Researcher: The target is an N-acetyltransferase from Bacillota, or possibly one domain of it: MIIINMPLKREYIRELLDQKTYEGIAYRFVKQESMKMYFEASEESERAASVAKAVIKKSELGPALFFMVEYVR

The starting binder is an antibody Fv: VH: QVQLVQSGAEVKKPGASVKVSCKASGYTSTDYVIHWVRQAPGQGLEWMGNIDFEYGYTNYHQNFKDRVTMTRDTSISTAYMELSRLRSDDTAVYYCARNEQNDFPNGESSPWGQGTTVTVSS VL: DIVMSQSPSSLSASVGDRVTITCKSSQSLYFEWKDKSVLAWYQQKPGKSPKLLIYWASTRASGVPDRFSGSGSGTDFTLTISSLQPEDFATYYCQQLLLLLTFGQGTKLEIK

Computed backbone of the complex, before any changes:
Amino acid sequence: MIIINMPLKREYIRELLDQKTYEGIAYRFVKQESMKMYFEASEESERAASVAKAVIKKSELGPALFFMVEYVR
Amino acid sequence: QVQLVQSGAEVKKPGASVKVSCKASGYTSTDYVIHWVRQAPGQGLEWMGNIDFEYGYTNYHQNFKDRVTMTRDTSISTAYMELSRLRSDDTAVYYCARNEQNDFPNGESSPWGQGTTVTVSS
Amino acid sequence: DIVMSQSPSSLSASVGDRVTITCKSSQSLYFEWKDKSVLAWYQQKPGKSPKLLIYWASTRASGVPDRFSGSGSGTDFTLTISSLQPEDFATYYCQQLLLLLTFGQGTKLEIK
Repeated sequence: MIIINMPLKREYIRELLDQKTYEGIAYRFVKQESMKMYFEASEESERAASVAKAVIKKSELGPALFFMVEYVR
Repeated sequence: QVQLVQSGAEVKKPGASVKVSCKASGYTSTDYVIHWVRQAPGQGLEWMGNIDFEYGYTNYHQNFKDRVTMTRDTSISTAYMELSRLRSDDTAVYYCARNEQNDFPNGESSPWGQGTTVTVSS
Repeated sequence: DIVMSQSPSSLSASVGDRVTITCKSSQSLYFEWKDKSVLAWYQQKPGKSPKLLIYWASTRASGVPDRFSGSGSGTDFTLTISSLQPEDFATYYCQQLLLLLTFGQGTKLEIK
């Protein structure tokens, strides 16, 4: 499970990652609990978290946002 | 230890442009954001924008978006802020400041440059 | 934009006084991951770059004297100097980093 802790702009993050493939890893939005956004990844690994983090940082709003990405087994 | 060293003072005429540099030393990563902040004489701190140093994406404050360009050169660890169509109320000290993405400021790893005085006079 | 509003704009106090400066944000600065607010306090003396005093609303930066303390969460924050010293003459700014970066207007502290 990939968890993205996103205080603001969560719909932007959902649109950026949900049903998208990056670096060979497909992401699917599962649920949101407060600031935590839960995603499944086709590869459940620390690499999947790192790729998601990089995708957000490379996006238009990425430099404006304060967030964390973690992988949870 | 991380340091930010800025280019020297500039004197400009109205209508000209200025390009201020900010060189980072002591860094081994490009995973950070450089903020540009200015301070007119006797005034508070005014955020102008930022640049993601690794990818080059920028955010500009609406007051500057038509006149400011922020760039960086990763090969020499240097960020740039260029302000065009200068007017007298652009006279200020211009600072660069660093934060890591997804990190909080902490005195030693979130330094400020020494400031660059830009004077715009006819 | 997250607007930061400081109060007061200026104040005068004597050495040894307890001083309180407040800051309000237009949006919550709470970051659930850390269970803390993304707020910092800076001190700036004339002709110098701002110096970080407090981050995460209440954590003192390295080398900052114990007389400086920060408190608050969410939208309401306070910087307190418990026993004012002559070297504390400066302007103080709050700053958020949750969305972009915004400063409060500053509070000029003058020593009587």

Where do they meet?

Modeller: Mainly along target residues Lys57 to Met68, and at nearby Asn5, Pro7 and Leu8. The heavy chain covers Lys57, Lys58 and Pro63, while the light chain surrounds Phe66. Every structure and binding effect here is computed rather than measured. Binder residues carry H: or L: for heavy or light, target residues have no prefix, and numbering runs sequentially along each chain.

Researcher: H:Asp52 rests against Pro63, and H:Asp103 grazes Phe66. Does H:D52R/H:D103Y undermine what the starting design does well?

Modeller: No, it is predicted to keep pace, and the start remains our reference. H:Arg52 keeps Pro63 and hydrogen-bonds to the Lys57 backbone, but bringing two positive charges together may cancel that gain. H:Tyr103 still only grazes Phe66.

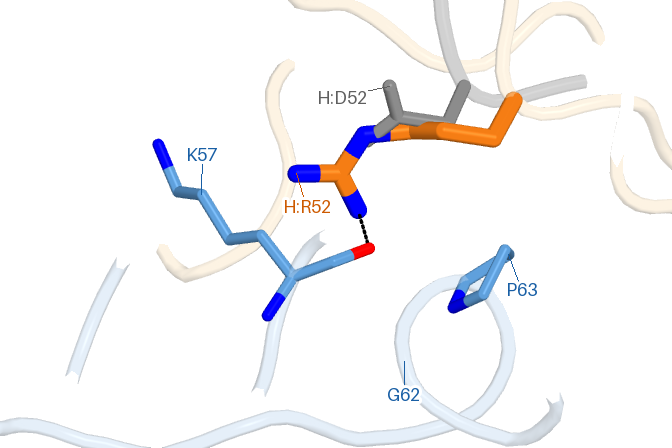
H:D52R beside Lys57, Gly62 and Pro63, with the old side chain gray, the new one orange and target residues blue. Here and below, any dashes link polar atoms that lie close in one sampled model; the text counts only contacts that most of the models share.

Researcher: L:Phe31 nestles among Asn5, Pro7, Phe66, Phe67 and Met68, while L:Leu97 brushes Phe66. Does L:F31R/L:L97I weaken the interaction?

Modeller: Yes, the predicted interaction weakens. No reliable pose emerges, so the new contacts are unknown. Arginine probably suits this largely nonpolar patch poorly, though the two swaps are not separated.

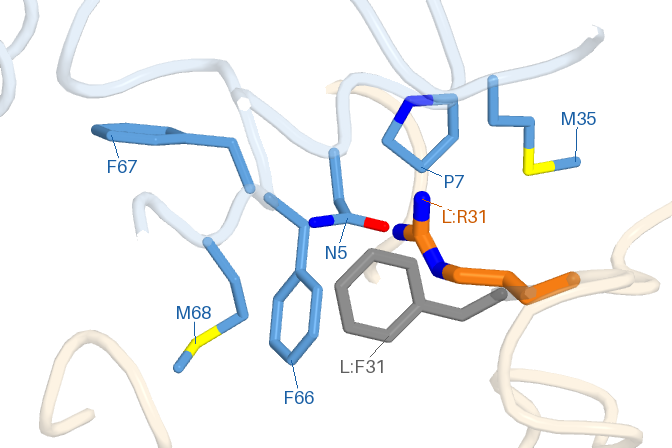
L:F31R overlaid on the earlier pose, near Pro7, Phe66, Phe67 and Met68.

Researcher: L:Leu98 touches Pro7 and Leu8 and pairs its backbone with that of Phe66, which H:Asp103 skims. How does H:D103S/L:L98D compare with the start in affinity?

Modeller: It is predicted to fall short, and its placement is uncertain. A plausible cost is putting a carboxylate, which prefers water, against proline and leucine.

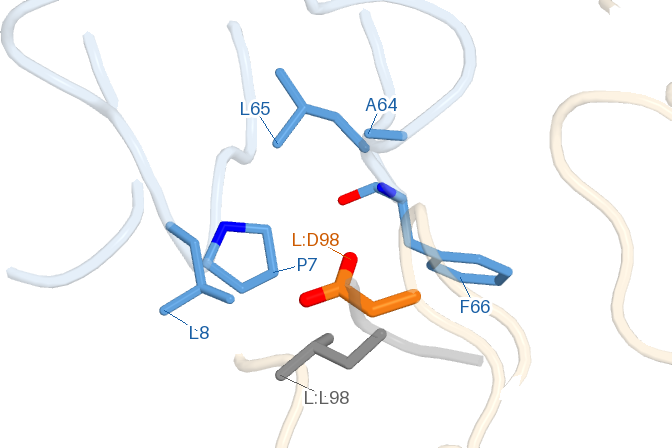
L:L98D overlaid on the earlier pose, near Pro7, Leu8 and Phe66.

Researcher: L:Glu32 lies against Met35, and L:Leu99 against Leu8 and Ala64. Is L:E32L/L:L99V likely to hurt?

Modeller: Yes, it is expected to hurt binding. The shorter valine might not span Leu8 and Ala64, but there is no dependable pose to check, and either swap could be responsible.

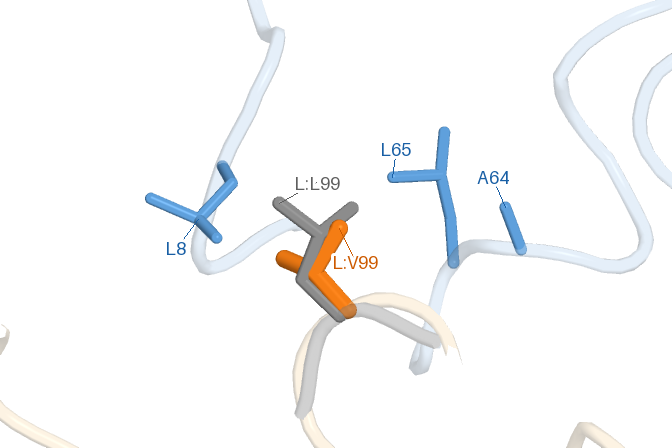
L:L99V with Leu8, Ala64 and Leu65.

Researcher: L:Trp33 covers Asn5, Met68 and Glu70, and L:Leu100 holds Ala64 through packing and a backbone hydrogen bond. Does L:W33D/L:L100P undermine that?

Modeller: Yes, predicted binding suffers, and the pose is unresolved. Aspartate may repel Glu70, while proline has no backbone NH to donate and could distort the pairing with Ala64.

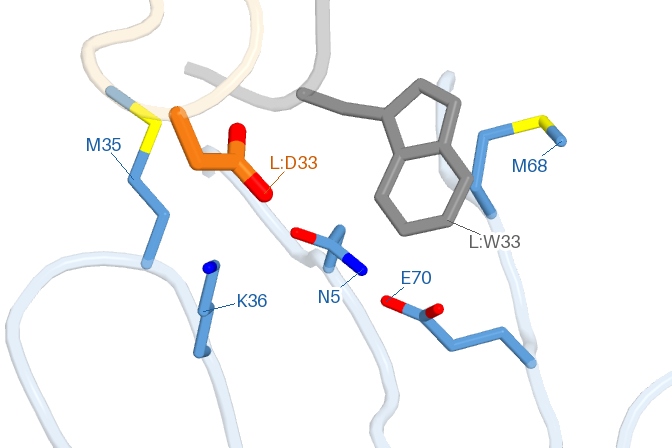
L:W33D overlaid on the earlier pose, near Asn5, Met68 and Glu70.

Researcher: H:Tyr57 leans on Lys58 and Pro63 and hydrogen-bonds to the Lys58 backbone. H:Phe104 has no lasting target contact. Does H:Y57R/H:F104M weaken the interaction?

Modeller: No, the modelled interaction tightens greatly, making this the best design so far. H:Arg57 bonds to the backbones of Lys58 and Ser59 and lies along Ser59, Glu60 and Pro63, while H:Met104 brushes Phe66. H:Glu54 gains a salt bridge to Lys57 and L:Leu99 reaches Lys9, though L:Phe31 loses Met68. Arginine's hydrogen-bond donors probably suit this stretch of backbone, but methionine may contribute too.

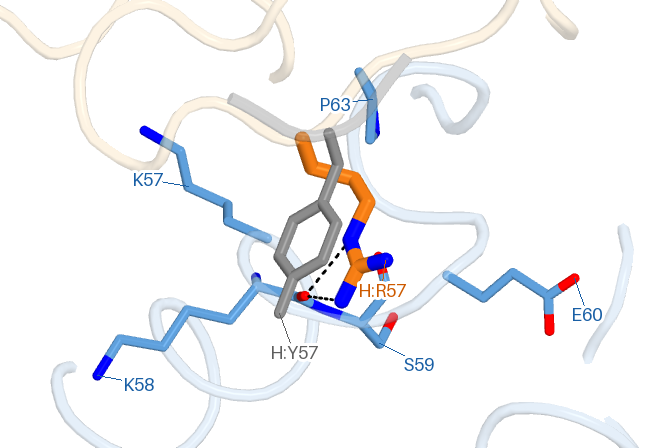
H:Y57R with Lys58, Ser59, Glu60 and Pro63.

Researcher: In that design, H:Asp103 skims Phe66 and L:Gln27 skims Leu8. How does adding H:D103T/L:Q27V affect affinity?

Modeller: The mutant is predicted to outperform it, so both swaps carry forward. H:Thr103 still skims Phe66, and L:Val27 makes no consistent contact. L:Trp33 gains a hydrogen bond to Glu70, while H:Gln101 loses one to Leu65 and H:Asp31 loses a salt bridge to Lys53. These contacts do not clearly explain the gain.

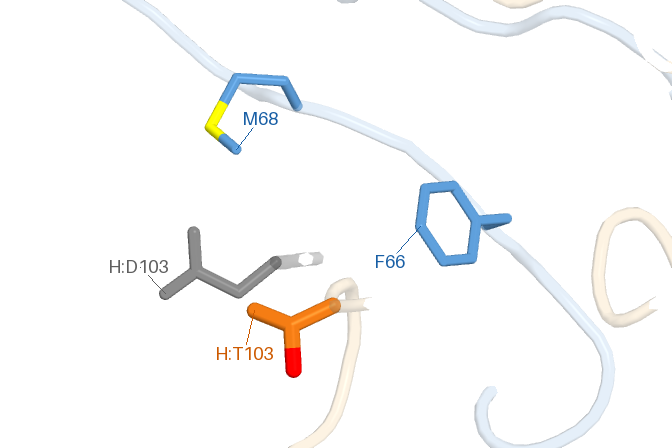
H:D103T with Phe66 and Met68.

Researcher: H:Asn50 hydrogen-bonds to the Pro63 backbone. Is H:N50Y likely to hurt?

Modeller: Yes, predicted binding drops sharply. Tyrosine bonds to the Glu60 backbone instead and presses on Pro63 and Ala64, while H:Arg57 loses its packing against Ser59 and Pro63. The ring seems too bulky for a spot that asparagine fits neatly.

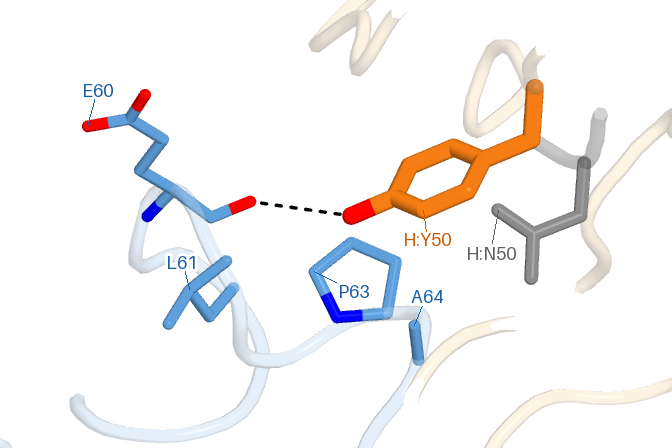
H:N50Y with Glu60, Pro63 and Ala64.

Researcher: L:Leu99 now touches Leu8, Lys9 and Ala64. Does L:L99E undermine the best design so far?

Modeller: Yes, severely, according to the prediction. Glutamate forms a salt bridge with Lys9 and touches Leu8 and Leu65, but gives up Ala64, and L:Leu97 loses its packing against Phe66. The charge pair probably cannot repay the cost of drawing a carboxylate out of water into nonpolar surroundings.

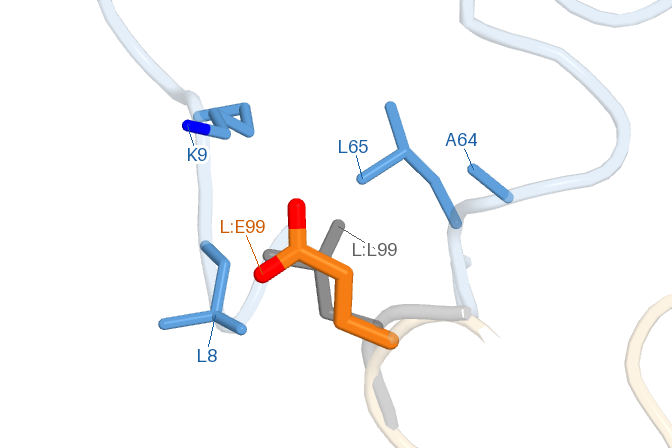
L:L99E with Leu8, Lys9, Ala64 and Leu65.

Researcher: L:Lys34 has no persistent contact with the target. Does L:K34A weaken the interaction?

Modeller: No, the computed interaction tightens, and the swap joins the best design so far. Alanine makes no lasting contact either. H:Asp31 regains its salt bridge to Lys53, and L:Trp33 loses its bond to Glu70. The benefit is presumably indirect, perhaps through loop shape or reduced positive charge.

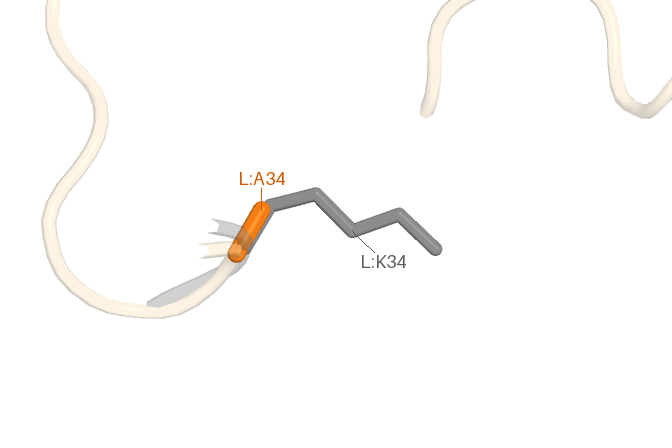
L:K34A, with no target residue close enough to show.

Researcher: H:Arg57 bonds to the Lys58 backbone and lines Ser59, Glu60 and Pro63, while L:Trp33 covers Asn5 and Met68. How does H:R57Y/L:W33L compare in affinity?

Modeller: It is predicted to fall far short. Tyrosine keeps the backbone bond but loses Glu60, and leucine touches Asn5, Met68 and Glu70. The Lys53 salt bridge and the Lys9 contact disappear. This fits a preference for arginine at H:57, although losing tryptophan's broad ring could also matter.

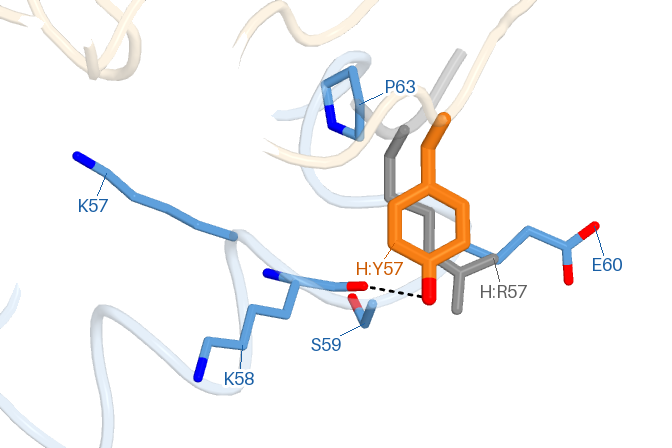
H:R57Y with Lys58, Ser59, Glu60 and Pro63.

Researcher: H:Asn50 both touches and hydrogen-bonds to Pro63, as L:Leu100 does with Ala64. Is H:N50Y/L:L100G likely to hurt?

Modeller: Yes, a large loss is expected. Tyrosine again loses the Pro63 bond, this time bonding to the Ala64 backbone. Glycine keeps its backbone pairing but has no side chain to pack, and the salt bridges to Lys53 and Lys57 vanish. Tyrosine alone is already costly, so glycine's share is unclear.

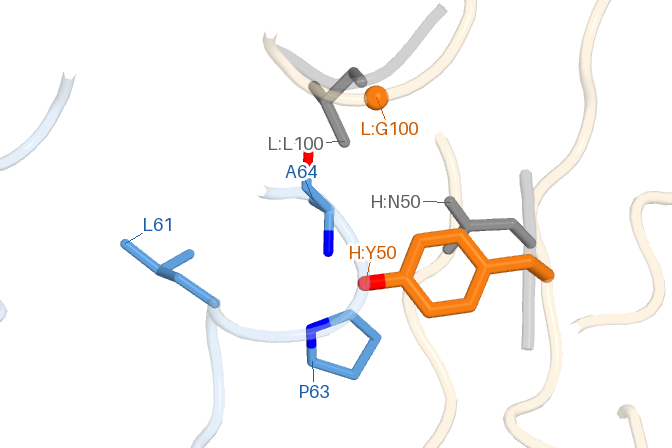
H:N50Y/L:L100G with Leu61, Pro63 and Ala64.

Researcher: L:Phe31 meets Asn5, Pro7, Phe66 and Phe67, and L:Trp33 meets Asn5 and Met68. Does L:F31I/L:W33V undermine that arrangement?

Modeller: Yes, modelled binding is far weaker. Isoleucine retains only Pro7 and Phe66, although valine keeps both of tryptophan's partners. The Lys53 and Lys57 salt bridges and the Lys9 contact also go. Smaller, branched side chains probably cannot cover this surface as the rings do.

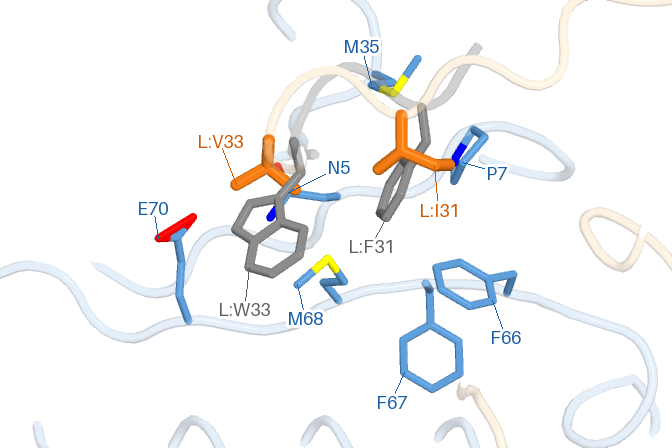
L:F31I/L:W33V with Asn5, Pro7, Phe66, Phe67 and Met68.

Researcher: H:Val33 sits against Pro63, and L:Tyr30 just reaches Met35. Does H:V33P/L:Y30T weaken the interaction?

Modeller: Yes, it greatly weakens the predicted interaction. Proline still meets Pro63 and threonine brushes Pro7 and Met35, while H:Glu54 loses its bridge to Lys57. The contacts hardly explain so large a drop. Either swap might disturb the shape of its loop.

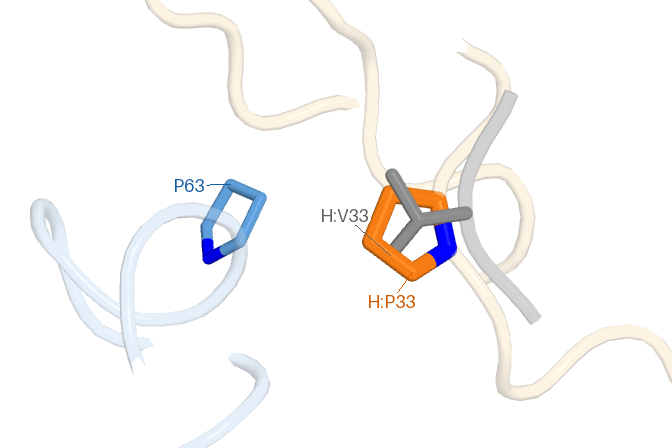
H:V33P beside Pro63.

Researcher: H:Asn59 has only glancing contact with Glu60, Leu61, Pro63 and Ala64. How does H:N59H compare with the best design so far?

Modeller: It matches it closely in predicted affinity and is not kept. Histidine makes the same light contacts, though H:Asp52 slips off Pro63. This position seems to contribute little with either residue.

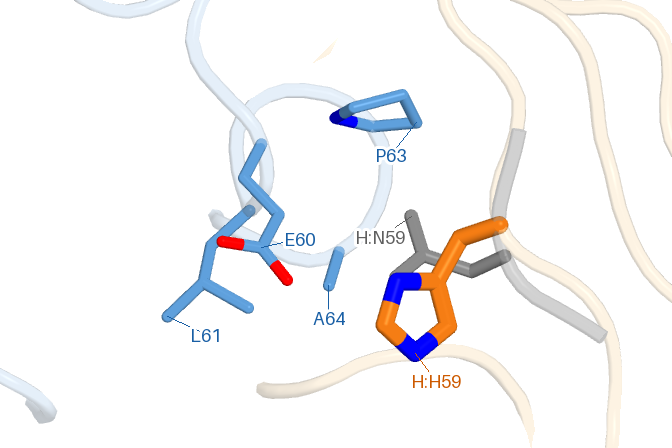
H:N59H with Glu60, Leu61, Pro63 and Ala64.

Researcher: H:Asn102 grazes Lys53, Phe66, Phe67 and Met68, and L:Glu32 rests on Met35. Is H:N102F/L:E32L likely to hurt?

Modeller: Yes, binding is expected to suffer. Phenylalanine settles against Lys53 and Phe67 and leucine keeps Met35, so the contacts offer no clear cause. Both mutants containing L:E32L fare worse, which suggests that glutamate is useful there, but neither isolates it.

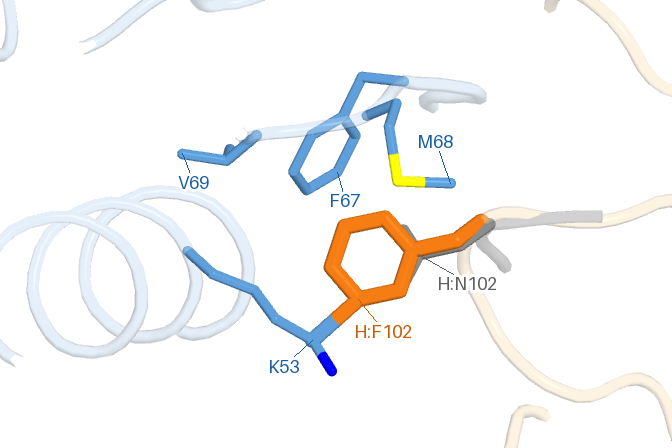
H:N102F with Lys53, Phe67 and Met68.

Researcher: L:Leu98 still lies against Pro7 and Leu8, its backbone bonded to Phe66. Does L:L98N undermine that?

Modeller: Yes, by a wide margin in the prediction. Asparagine keeps only Pro7, the backbone bond is lost, and neighbouring L:Leu99 lets go of Leu8. Leucine's nonpolar packing probably holds the loop in position for that bond, which would also fit the earlier aspartate mutant.

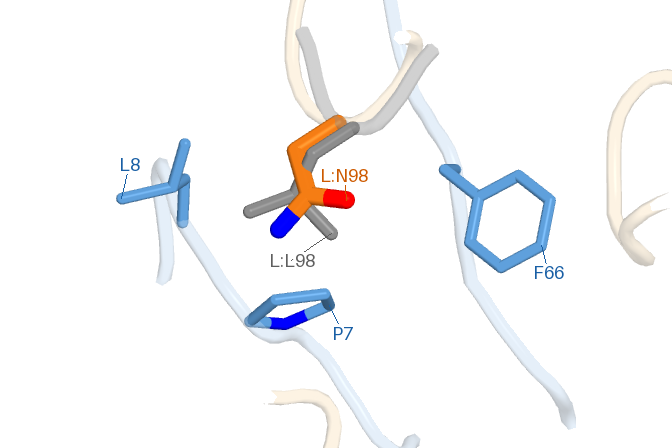
L:L98N with Pro7, Leu8 and Phe66.

Researcher: L:Val38 touches Phe66. Does L:V38I weaken the interaction?

Modeller: No, computed binding is essentially unaffected, and valine stays. Isoleucine also touches Phe66, and H:Gln101 gains a hydrogen bond to the Gly62 backbone. There appears to be room for the extra carbon, but little reward.

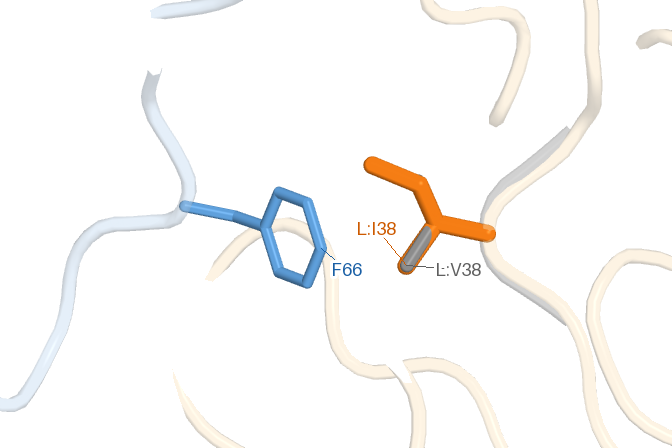
L:V38I beside Phe66.

Researcher: Which design is best overall?

Modeller: The one carrying H:Y57R/H:D103T/H:F104M/L:Q27V/L:K34A. Its interface is modelled with confidence, and it is predicted to bind far better than the start. Its sequence is: VH: QVQLVQSGAEVKKPGASVKVSCKASGYTSTDYVIHWVRQAPGQGLEWMGNIDFEYGRTNYHQNFKDRVTMTRDTSISTAYMELSRLRSDDTAVYYCARNEQNTMPNGESSPWGQGTTVTVSS VL: DIVMSQSPSSLSASVGDRVTITCKSSVSLYFEWADKSVLAWYQQKPGKSPKLLIYWASTRASGVPDRFSGSGSGTDFTLTISSLQPEDFATYYCQQLLLLLTFGQGTKLEIK

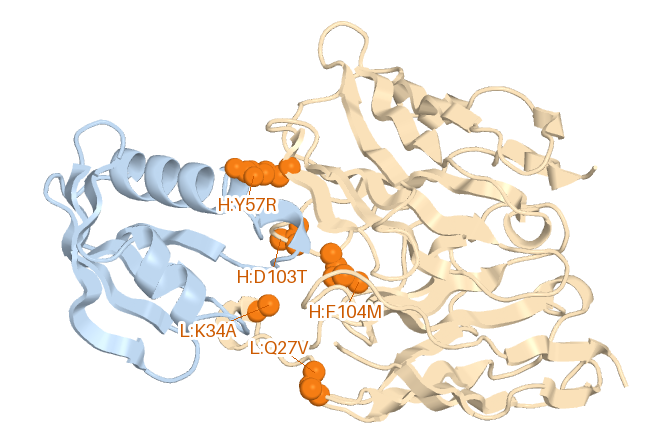
The whole final complex, with the target pale blue, the binder pale orange and side chains that differ from the start as orange spheres.

Researcher: What does this target want from a binder?

Modeller: The predictions favor nonpolar cover over Pro7, Leu8, Ala64 and Phe66. That means leucines at L:98 and L:99, with backbone hydrogen bonds from L:98 to Phe66 and L:100 to Ala64. Aromatic rings at L:31 and L:33 also appear preferred, on the evidence of paired swaps, while L:38 accepts valine or isoleucine.

On the heavy chain, they favor hydrogen bonds to the target's backbone, from a compact asparagine at H:50 and probably an arginine at H:57, whose gain comes together with H:Met104. Acidic H:Asp31 and H:Glu54 complement Lys53 and Lys57. Positions outside the contact surface can also help, as alanine at L:34 suggests.

They disfavor a bulky ring at H:50, polar replacements for L:Leu98 and glutamate at L:99. Avoid trading a well-fitted contact for a new hydrogen bond or salt bridge, since at H:50 and L:99 that exchange leaves predicted binding far weaker.